# Mutations in a minibinder against a phage tail assembly protein

A phenylalanine flanked by acidic residues is the most distinctive feature of this site on a phage tail assembly protein from unclassified Opitutaceae. The binder is a helical protein of 68 residues. All structures and effects described here come from computation, and none has been confirmed by experiment.

Target sequence: MTTIKLKHPFKKADGTECSEVTIRRPLVRDLRIMHNSGGTDFDKEARLAGNLAELSPEDIDRMDGADFLEVSKAAAGFISPRATT

Starting binder: SEEIERKFDEFDRLLDRFIEVLRDSRDEAEMRAILAEMKRIARYLRENGAELGPPQGAAIQVAEAILQ

Folding the sequences together gives this model.
């Protein structure tokens, strides 16, 4: 698991403050859900990152863009980037 | 291929720089230059048979949205 401290804490959909994100390692199920979801690369990555961080799509939408990029990059680090080449 | 791996490594470094500039100065000219380089690498990789995954595509899409 990897914990990322957010530079821009945000209020989650359930009303609680989120100042850090803990990302678990992906299971095959997480990857299958991501690959089977429709939409753009952003939609797929947001689905994966959300599942690993236990954040809803609404929560992801409320994150600062730089913080999201940090979370997305950390999530990708658990998966070999070259596995998709 | 060693060249393909170098290009992925370069993409990762450019993404790191983009995030750094975004958090620090938000210098749009530098950010646009970095994004242009990221897009050029993505094009190179596709043209050379490499398949980009959602993390690389998402990074470009988020960067574009920030700079629109």
């Amino acid at each position: 698991m990897t914990t990322i401290k957010l530079k821009h804490p945000f209020k989650k959909a359930d009303g609680t403050e989120c100042s850090e994100v803990t990302i678990r390692r992906p299971l095959v199920r997480d990857l299958r859900i991501m690959h089977n979801s429709g939409g753009t690369d952003f939609d797929k990555e947001a689905r994966l990152a959300g599942n690993l961080a236990e954040l809803s799509p609404e929560d992801i939408d409320r994150m600062d863009g730089a913080d999201f990029l940090e979370v997305s990059k950390a999530a990708a680090g658990f998966i070999s980037p070259r596995a998709t080449t | 291929s060693e060249e393909i791996e170098r290009k992925f490594d370069e993409f990762d470094r450019l993404l790191d720089r983009f995030i750094e500039v975004l958090r620090d100065s938000r210098d749009e000219a530098e950010m646009r230059a970095i994004l242009a380089e990221m897009k050029r690498i993505a094009r190179y990789l596709r043209e050379n048979g490499a398949e980009l995954g959602p993390p690389q595509g998402a990074a470009i899409q988020v960067a574009e949205a920030i700079l629109q």

That phenylalanine is target Phe42, which meets Ala58, Gln61 and Val62 in binder helix 3. Binder helix 1 lies along target Ala66, Leu69 and Glu70 and forms salt bridges with residues including Lys73 and Arg82. Each variant is built on the working design, the best obtained so far.

## Phenylalanine 8 to leucine, arginine 23 to glutamate, proline 54 to threonine, proline 55 to glutamine

In binder helix 1, Phe8 rests on target Arg82, while Arg23 touches target Lys7 and Ala66 and pairs with Asp67 and Glu70. In helix 3, Pro54 meets target Met34 and Lys44, and Pro55 meets target Glu45 and Ala76.

When these mutations are introduced, predicted binding improves greatly, and the variant becomes the working design. Leu8 stays on target Arg82. Glu23 trades the salt bridges for a hydrogen bond to target His8, despite nearby acidic Asp64 and Asp67. Thr54 contacts target Asp41 and Lys44, and Gln55 adds target Ser72. Replacing the prolines may let helix 3 settle better, but no mutation can be credited alone.

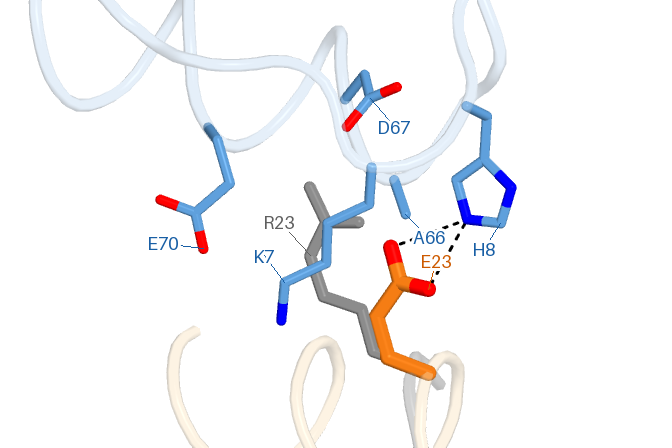
Arginine 23 to glutamate beside target Lys7, His8, Asp67 and Glu70, with the old side chain gray, the new one orange and target residues blue. These views use one predicted model apiece and draw its polar contacts as dashes; some don't hold up in repeat predictions, and the text doesn't count them.

## Threonine 54 to lysine

Binder Thr54, early in helix 3, lies against target Asp41 and Lys44. In the presence of lysine, modelled binding appears sharply diminished. No reliable bound arrangement emerges. Although lysine could pair with the aspartate, its length and its charge near target Lys44 may outweigh that benefit.

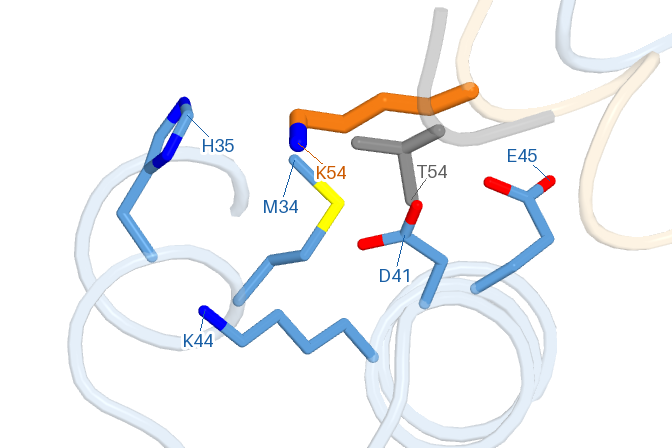
Threonine 54 to lysine, with target Asp41, Lys44 and Glu45.

## Glycine 49 to alanine, glutamate 51 to threonine, glycine 53 to tryptophan, glutamine 61 to asparagine

Binder loop residues Gly49, Glu51 and Gly53 make no lasting target contact. Gln61 hydrogen-bonds to target Thr40 and the Phe42 backbone.

This variant is expected to bind far more weakly than the working design. Its placement on the target is uncertain. The shorter asparagine may fall short of those hydrogen bonds, or the bulky tryptophan may distort the loop.

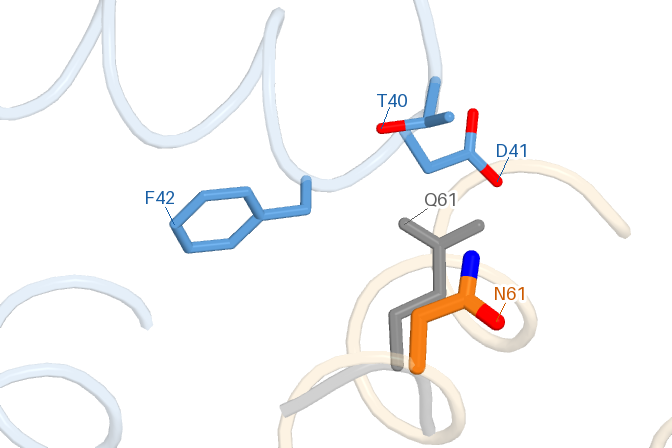
Glutamine 61 to asparagine, overlaid on the earlier pose, with target Thr40, Asp41 and Phe42.

## Glutamine 56 to serine

Gln56 in binder helix 3 leans on target Arg82. When serine is introduced, predicted binding drops steeply, and the complex cannot be modelled with confidence. Serine is probably too short to reach the arginine, and it also favors a helix less than glutamine does.

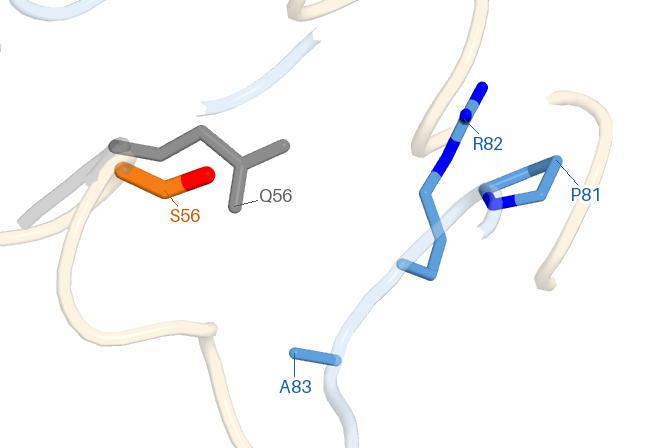
Glutamine 56 to serine, with target Pro81, Arg82 and Ala83.

## Glutamate 5 to tyrosine, phenylalanine 18 to leucine, leucine 52 to phenylalanine, glutamine 61 to phenylalanine

In binder helix 1, Glu5 forms a salt bridge with target Arg82 and Phe18 grazes target Leu69. Loop residue Leu52 has no stable contact, while Gln61 hydrogen-bonds to target Thr40 and Phe42.

With these mutations present, computed binding appears much reduced. Tyr5 lies on target Pro81 and Arg82, Phe61 rests on target Phe42, and positions 18 and 52 change little in their contacts. Aromatic packing may be a poor substitute for the lost polar interactions.

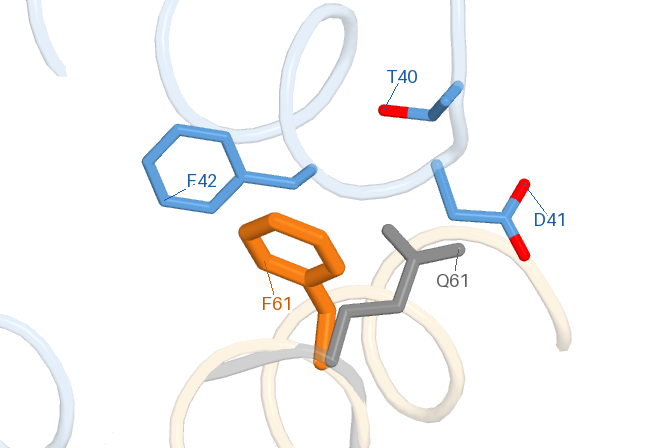
Glutamine 61 to phenylalanine, with target Thr40, Asp41 and Phe42.

## Glutamine 55 to glutamate

Binder Gln55 sits against target Glu45, Ser72 and Ala76. The glutamate variant is predicted to bind much more weakly than the working design and has no dependable docked position. Because the side chains are nearly identical in shape, repulsion from target Glu45 is the likely cause.

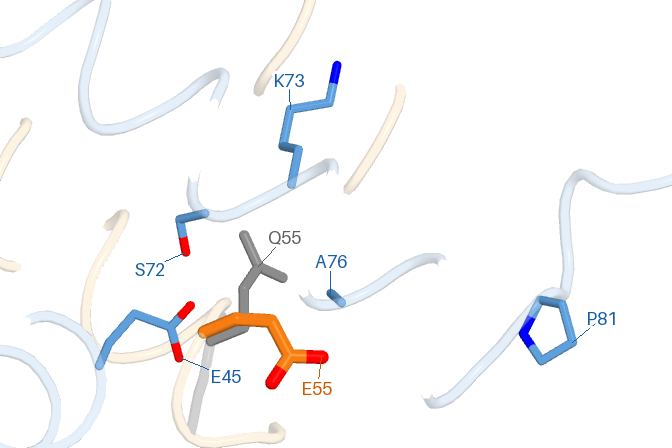
Glutamine 55 to glutamate, with target Glu45, Ser72 and Ala76.

## Aspartate 9 to glutamine, glutamate 51 to aspartate

Asp9 in binder helix 1 pairs with target Arg82, while Glu51 in the loop has no regular partner on the target. When both are mutated, modelled binding is greatly weakened. Gln9 only brushes the arginine, and Asp51 remains unengaged. The lost salt bridge is the plainest explanation, although a loop effect is possible.

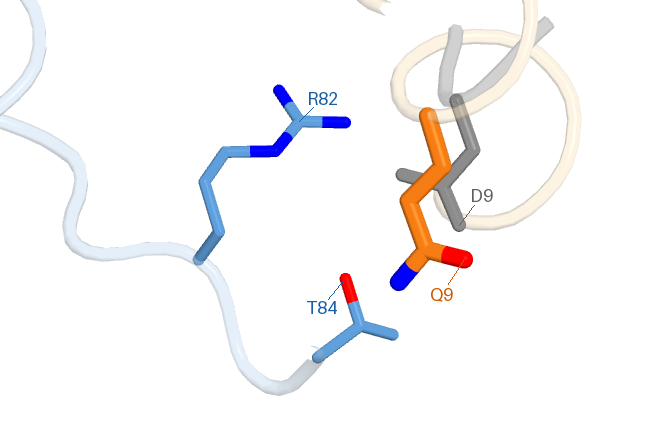
Aspartate 9 to glutamine, with target Arg82 and Thr84.

## Glutamate 5 to asparagine, leucine 8 to arginine, alanine 50 to glycine, glutamine 55 to asparagine

Binder Glu5 and Leu8 both engage target Arg82, loop residue Ala50 has no lasting contact, and Gln55 spans target Glu45, Ser72 and Ala76.

In the presence of these mutations, predicted binding falls substantially. Asn5 scarcely reaches the arginine, Arg8 and Gly50 hold no contact, and Asn55 keeps only target Ala76. Exchanging negative for positive charge near target Arg82 plausibly contributes, as may the shorter reach at position 55.

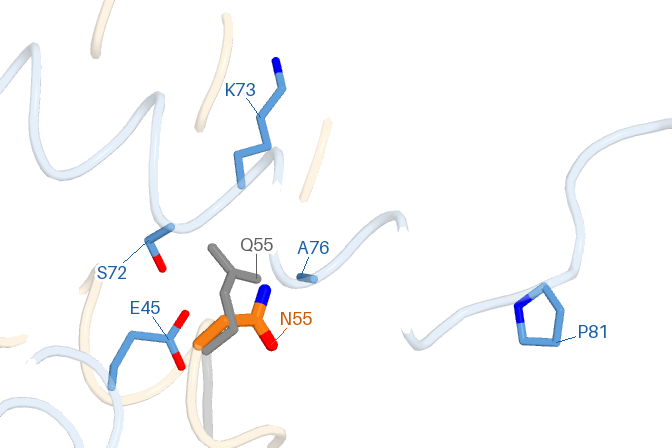
Glutamine 55 to asparagine, with target Glu45, Ser72 and Ala76.

## Glutamine 56 to asparagine

Binder Gln56 rests against target Arg82. The asparagine variant is expected to show weaker binding than the working design. Asn56 keeps the amide but loses the contact, which suggests, as serine does, that length matters here.

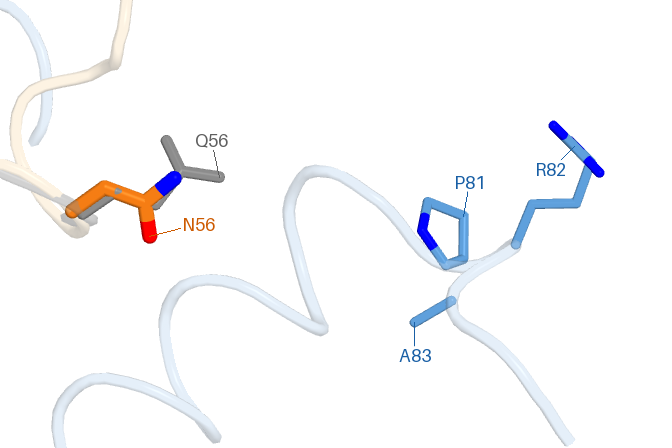
Glutamine 56 to asparagine, with target Pro81, Arg82 and Ala83.

## Glutamate 23 to lysine, glycine 49 to glutamine

Binder Glu23 touches target Lys7 and Ala66 and hydrogen-bonds to His8, close to acidic Asp64 and Asp67. Gly49 in the binder loop is unengaged.

When these mutations are introduced, computed binding weakens. Lys23 gains a salt bridge with target Glu70 but loses His8 and Ala66, and Gln49 finds no partner. Binder Leu15 and Ile19 also lose contact with target Leu69 and Glu70, respectively, so the new ion pair may come at the expense of helix 1 packing.

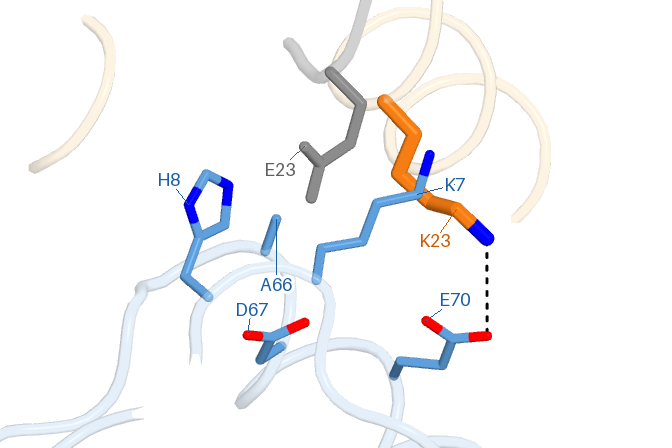
Glutamate 23 to lysine, with target Lys7, His8 and Glu70.

## Glutamate 5 to alanine, aspartate 16 to arginine, glutamate 23 to glycine, glycine 57 to asparagine

Binder Glu5 pairs with target Arg82, Asp16 with target Lys73, and Glu23 hydrogen-bonds to target His8. Gly57 in helix 3 skims target Asp41.

With these mutations, modelled binding appears strongly diminished. The binder shifts, Ala5 loses its contact, and Arg16 brings positive charge near target Lys73. Gly23 bonds to target His8 through its backbone, Asn57 bonds to target Asp41, and binder Asp12 takes up target Lys73. These gains apparently cannot offset the lost salt bridges and looser helix 1 packing.

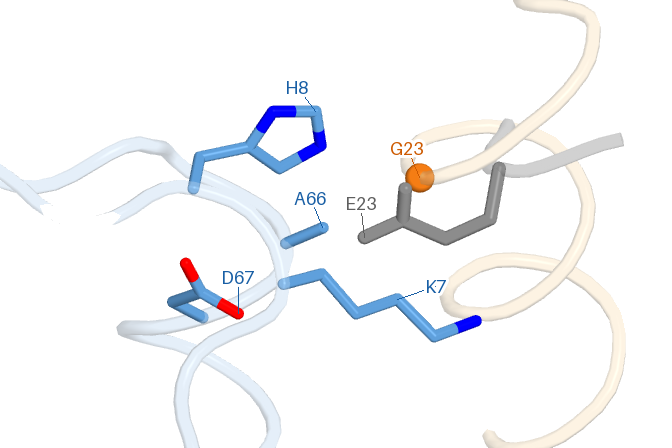
Glutamate 23 to glycine, with target Lys7, His8 and Ala66.

## Leucine 8 to lysine, leucine 22 to glutamine, glutamate 51 to aspartate, isoleucine 66 to lysine

Binder Leu8 contacts target Arg82, Leu22 covers target Ala66, and Ile66 in helix 3 covers target Gly65. Glu51 has no steady partner.

This variant is predicted to bind far less well than the working design, and no trustworthy complex results. Polar side chains probably suit the small, nonpolar glycine and alanine patch poorly, and Lys8 may repel target Arg82.

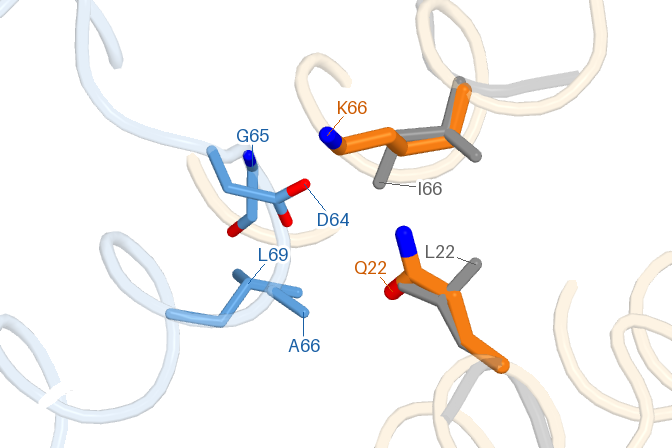
Isoleucine 66 to lysine and leucine 22 to glutamine, overlaid on the earlier pose, with target Gly65, Ala66 and Leu69.

## Glutamine 55 to methionine

Binder Gln55 contacts target Glu45, Ser72 and Ala76. When methionine is introduced, predicted binding declines. Met55 retains those neighbors and adds target Lys73, while binder Ile66 loses target Gly65. More contact is not necessarily better: this largely polar surface may prefer a long, neutral amide.

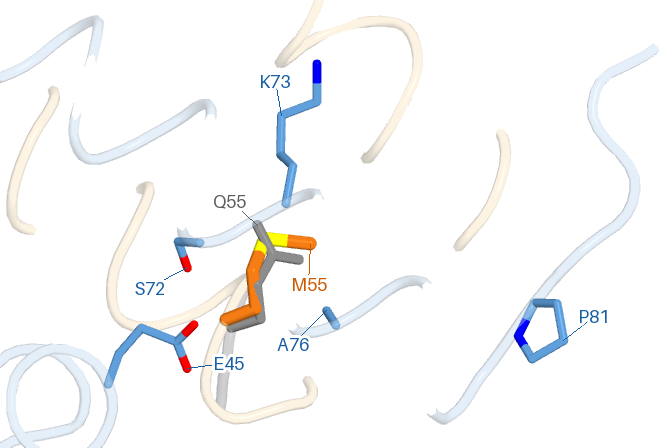
Glutamine 55 to methionine, with target Glu45, Ser72, Lys73 and Ala76.

## Isoleucine 19 to leucine

Ile19 in binder helix 1 fits against target Leu69 and Glu70. In the presence of leucine, computed binding appears severely reduced, with no convincing bound position. The residues differ only in branching, so this spot probably demands a particular shape as well as hydrophobicity.

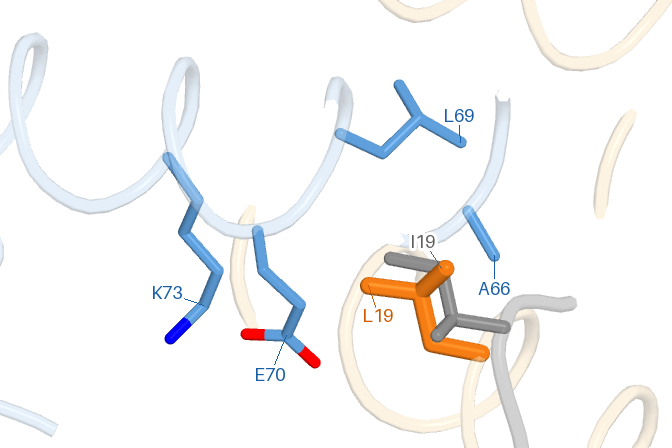
Isoleucine 19 to leucine, with target Ala66, Leu69, Glu70 and Lys73.

## Glycine 53 to threonine

Gly53, in the binder loop just before helix 3, makes no persistent target contact. The threonine variant is expected to bind more strongly and becomes the working design. Thr53 is also unengaged, so contacts do not explain the gain. It may stiffen the loop or cap the helix.

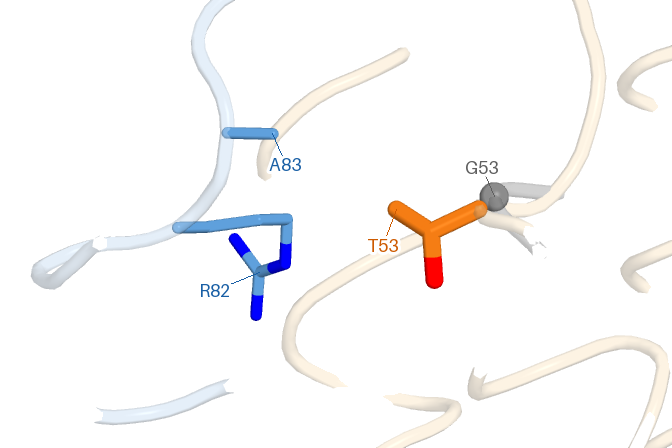
Glycine 53 to threonine, with target Arg82 and Ala83.

## Isoleucine 4 to glutamine, leucine 22 to phenylalanine, glutamine 55 to asparagine, alanine 59 to arginine

Binder Ile4 in helix 1 has no stable contact, and Leu22 covers target Ala66. In helix 3, Gln55 meets target Glu45, Ser72 and Ala76, and Ala59 lightly touches target Leu69.

When these mutations are introduced, modelled binding is greatly weakened, and the binder's position becomes uncertain. Phe22 and Arg59 may crowd the interface, while Asn55 shortens a side chain that appears to need its reach.

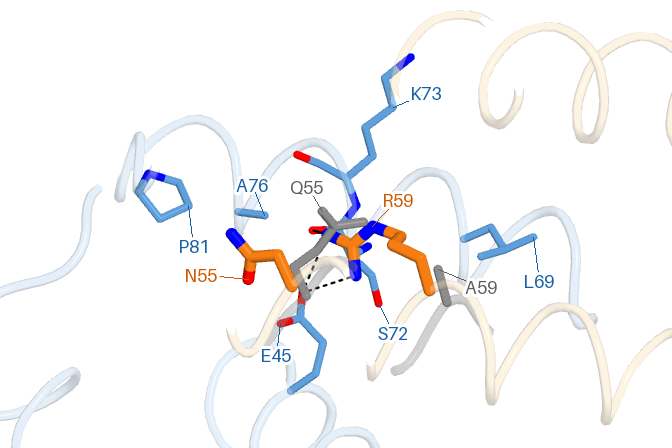
Glutamine 55 to asparagine and alanine 59 to arginine, overlaid on the earlier pose, with target Glu45, Leu69, Ser72 and Ala76.

## Alanine 58 to serine, glutamine 61 to glutamate

Binder Ala58 nestles against target Asp41, Phe42 and Glu45. Gln61 hydrogen-bonds to target Thr40 and the backbone of Asp41 and Phe42.

In the presence of both mutations, predicted binding appears enhanced, and both are kept. Ser58 has the same neighbors, Glu61 preserves the hydrogen bonds and now packs against target Thr40, and binder Gln55 reaches target Lys73. A carboxylate may accept backbone hydrogen bonds well enough to offset the nearby charge of target Asp41, but the separate effects are unknown.

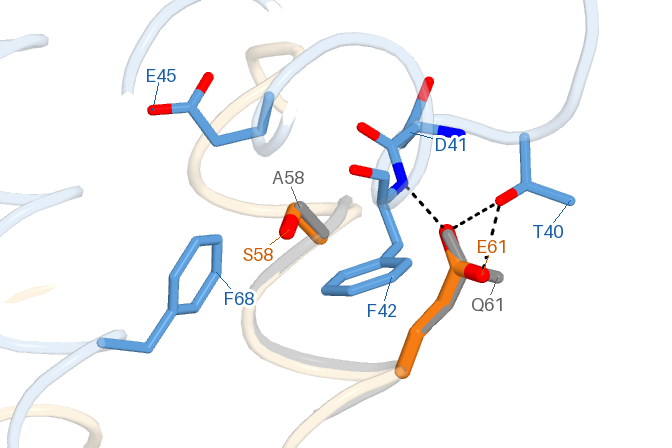
Glutamine 61 to glutamate and alanine 58 to serine, with target Thr40, Asp41, Phe42 and Glu45.

## Final design and target preferences

This last variant is the best overall, with a confidently modelled interface and much stronger predicted binding than the start. Its mutated residues are Leu8, Glu23, Thr53, Thr54, Gln55, Ser58 and Glu61.

Final binder: SEEIERKLDEFDRLLDRFIEVLEDSRDEAEMRAILAEMKRIARYLRENGAELTTQQGSAIEVAEAILQ

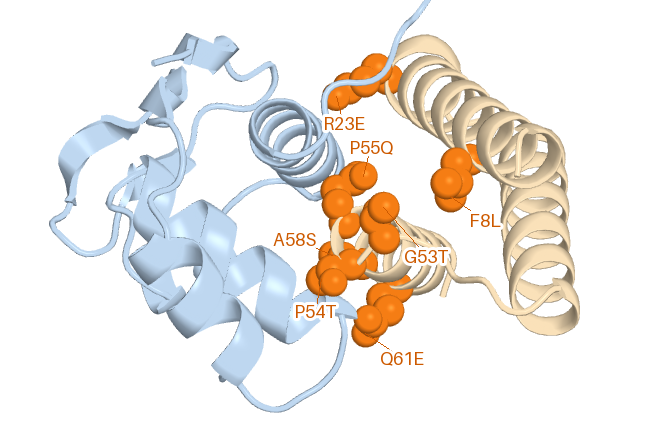
The final complex, with the target pale blue, the binder pale orange and side chains that differ from the start as orange spheres.

The predictions favor a hydrophobic center, with binder Leu15, Ile19, Leu22, Val62 and Ile66 covering target Phe42, Gly65, Ala66, Phe68 and Leu69. Position 19 prefers isoleucine to leucine. Around this center, they favor acidic binder residues at 5, 9 and 12 for target Arg82 and at 16 for target Lys73, with glutamate at 23 reaching target His8.

Along binder helix 3, they favor threonine at 53 and 54, glutamine at 55 and 56, a small residue at 58, and a long hydrogen-bond acceptor at 61 for target Thr40 and the adjoining backbone. They disfavor lysine at 54, negative charge at 55 and shorter side chains at 56. Less directly, combined mutations argue against positive charge facing target Arg82 or Lys73, and against polar or bulkier replacements in the hydrophobic center.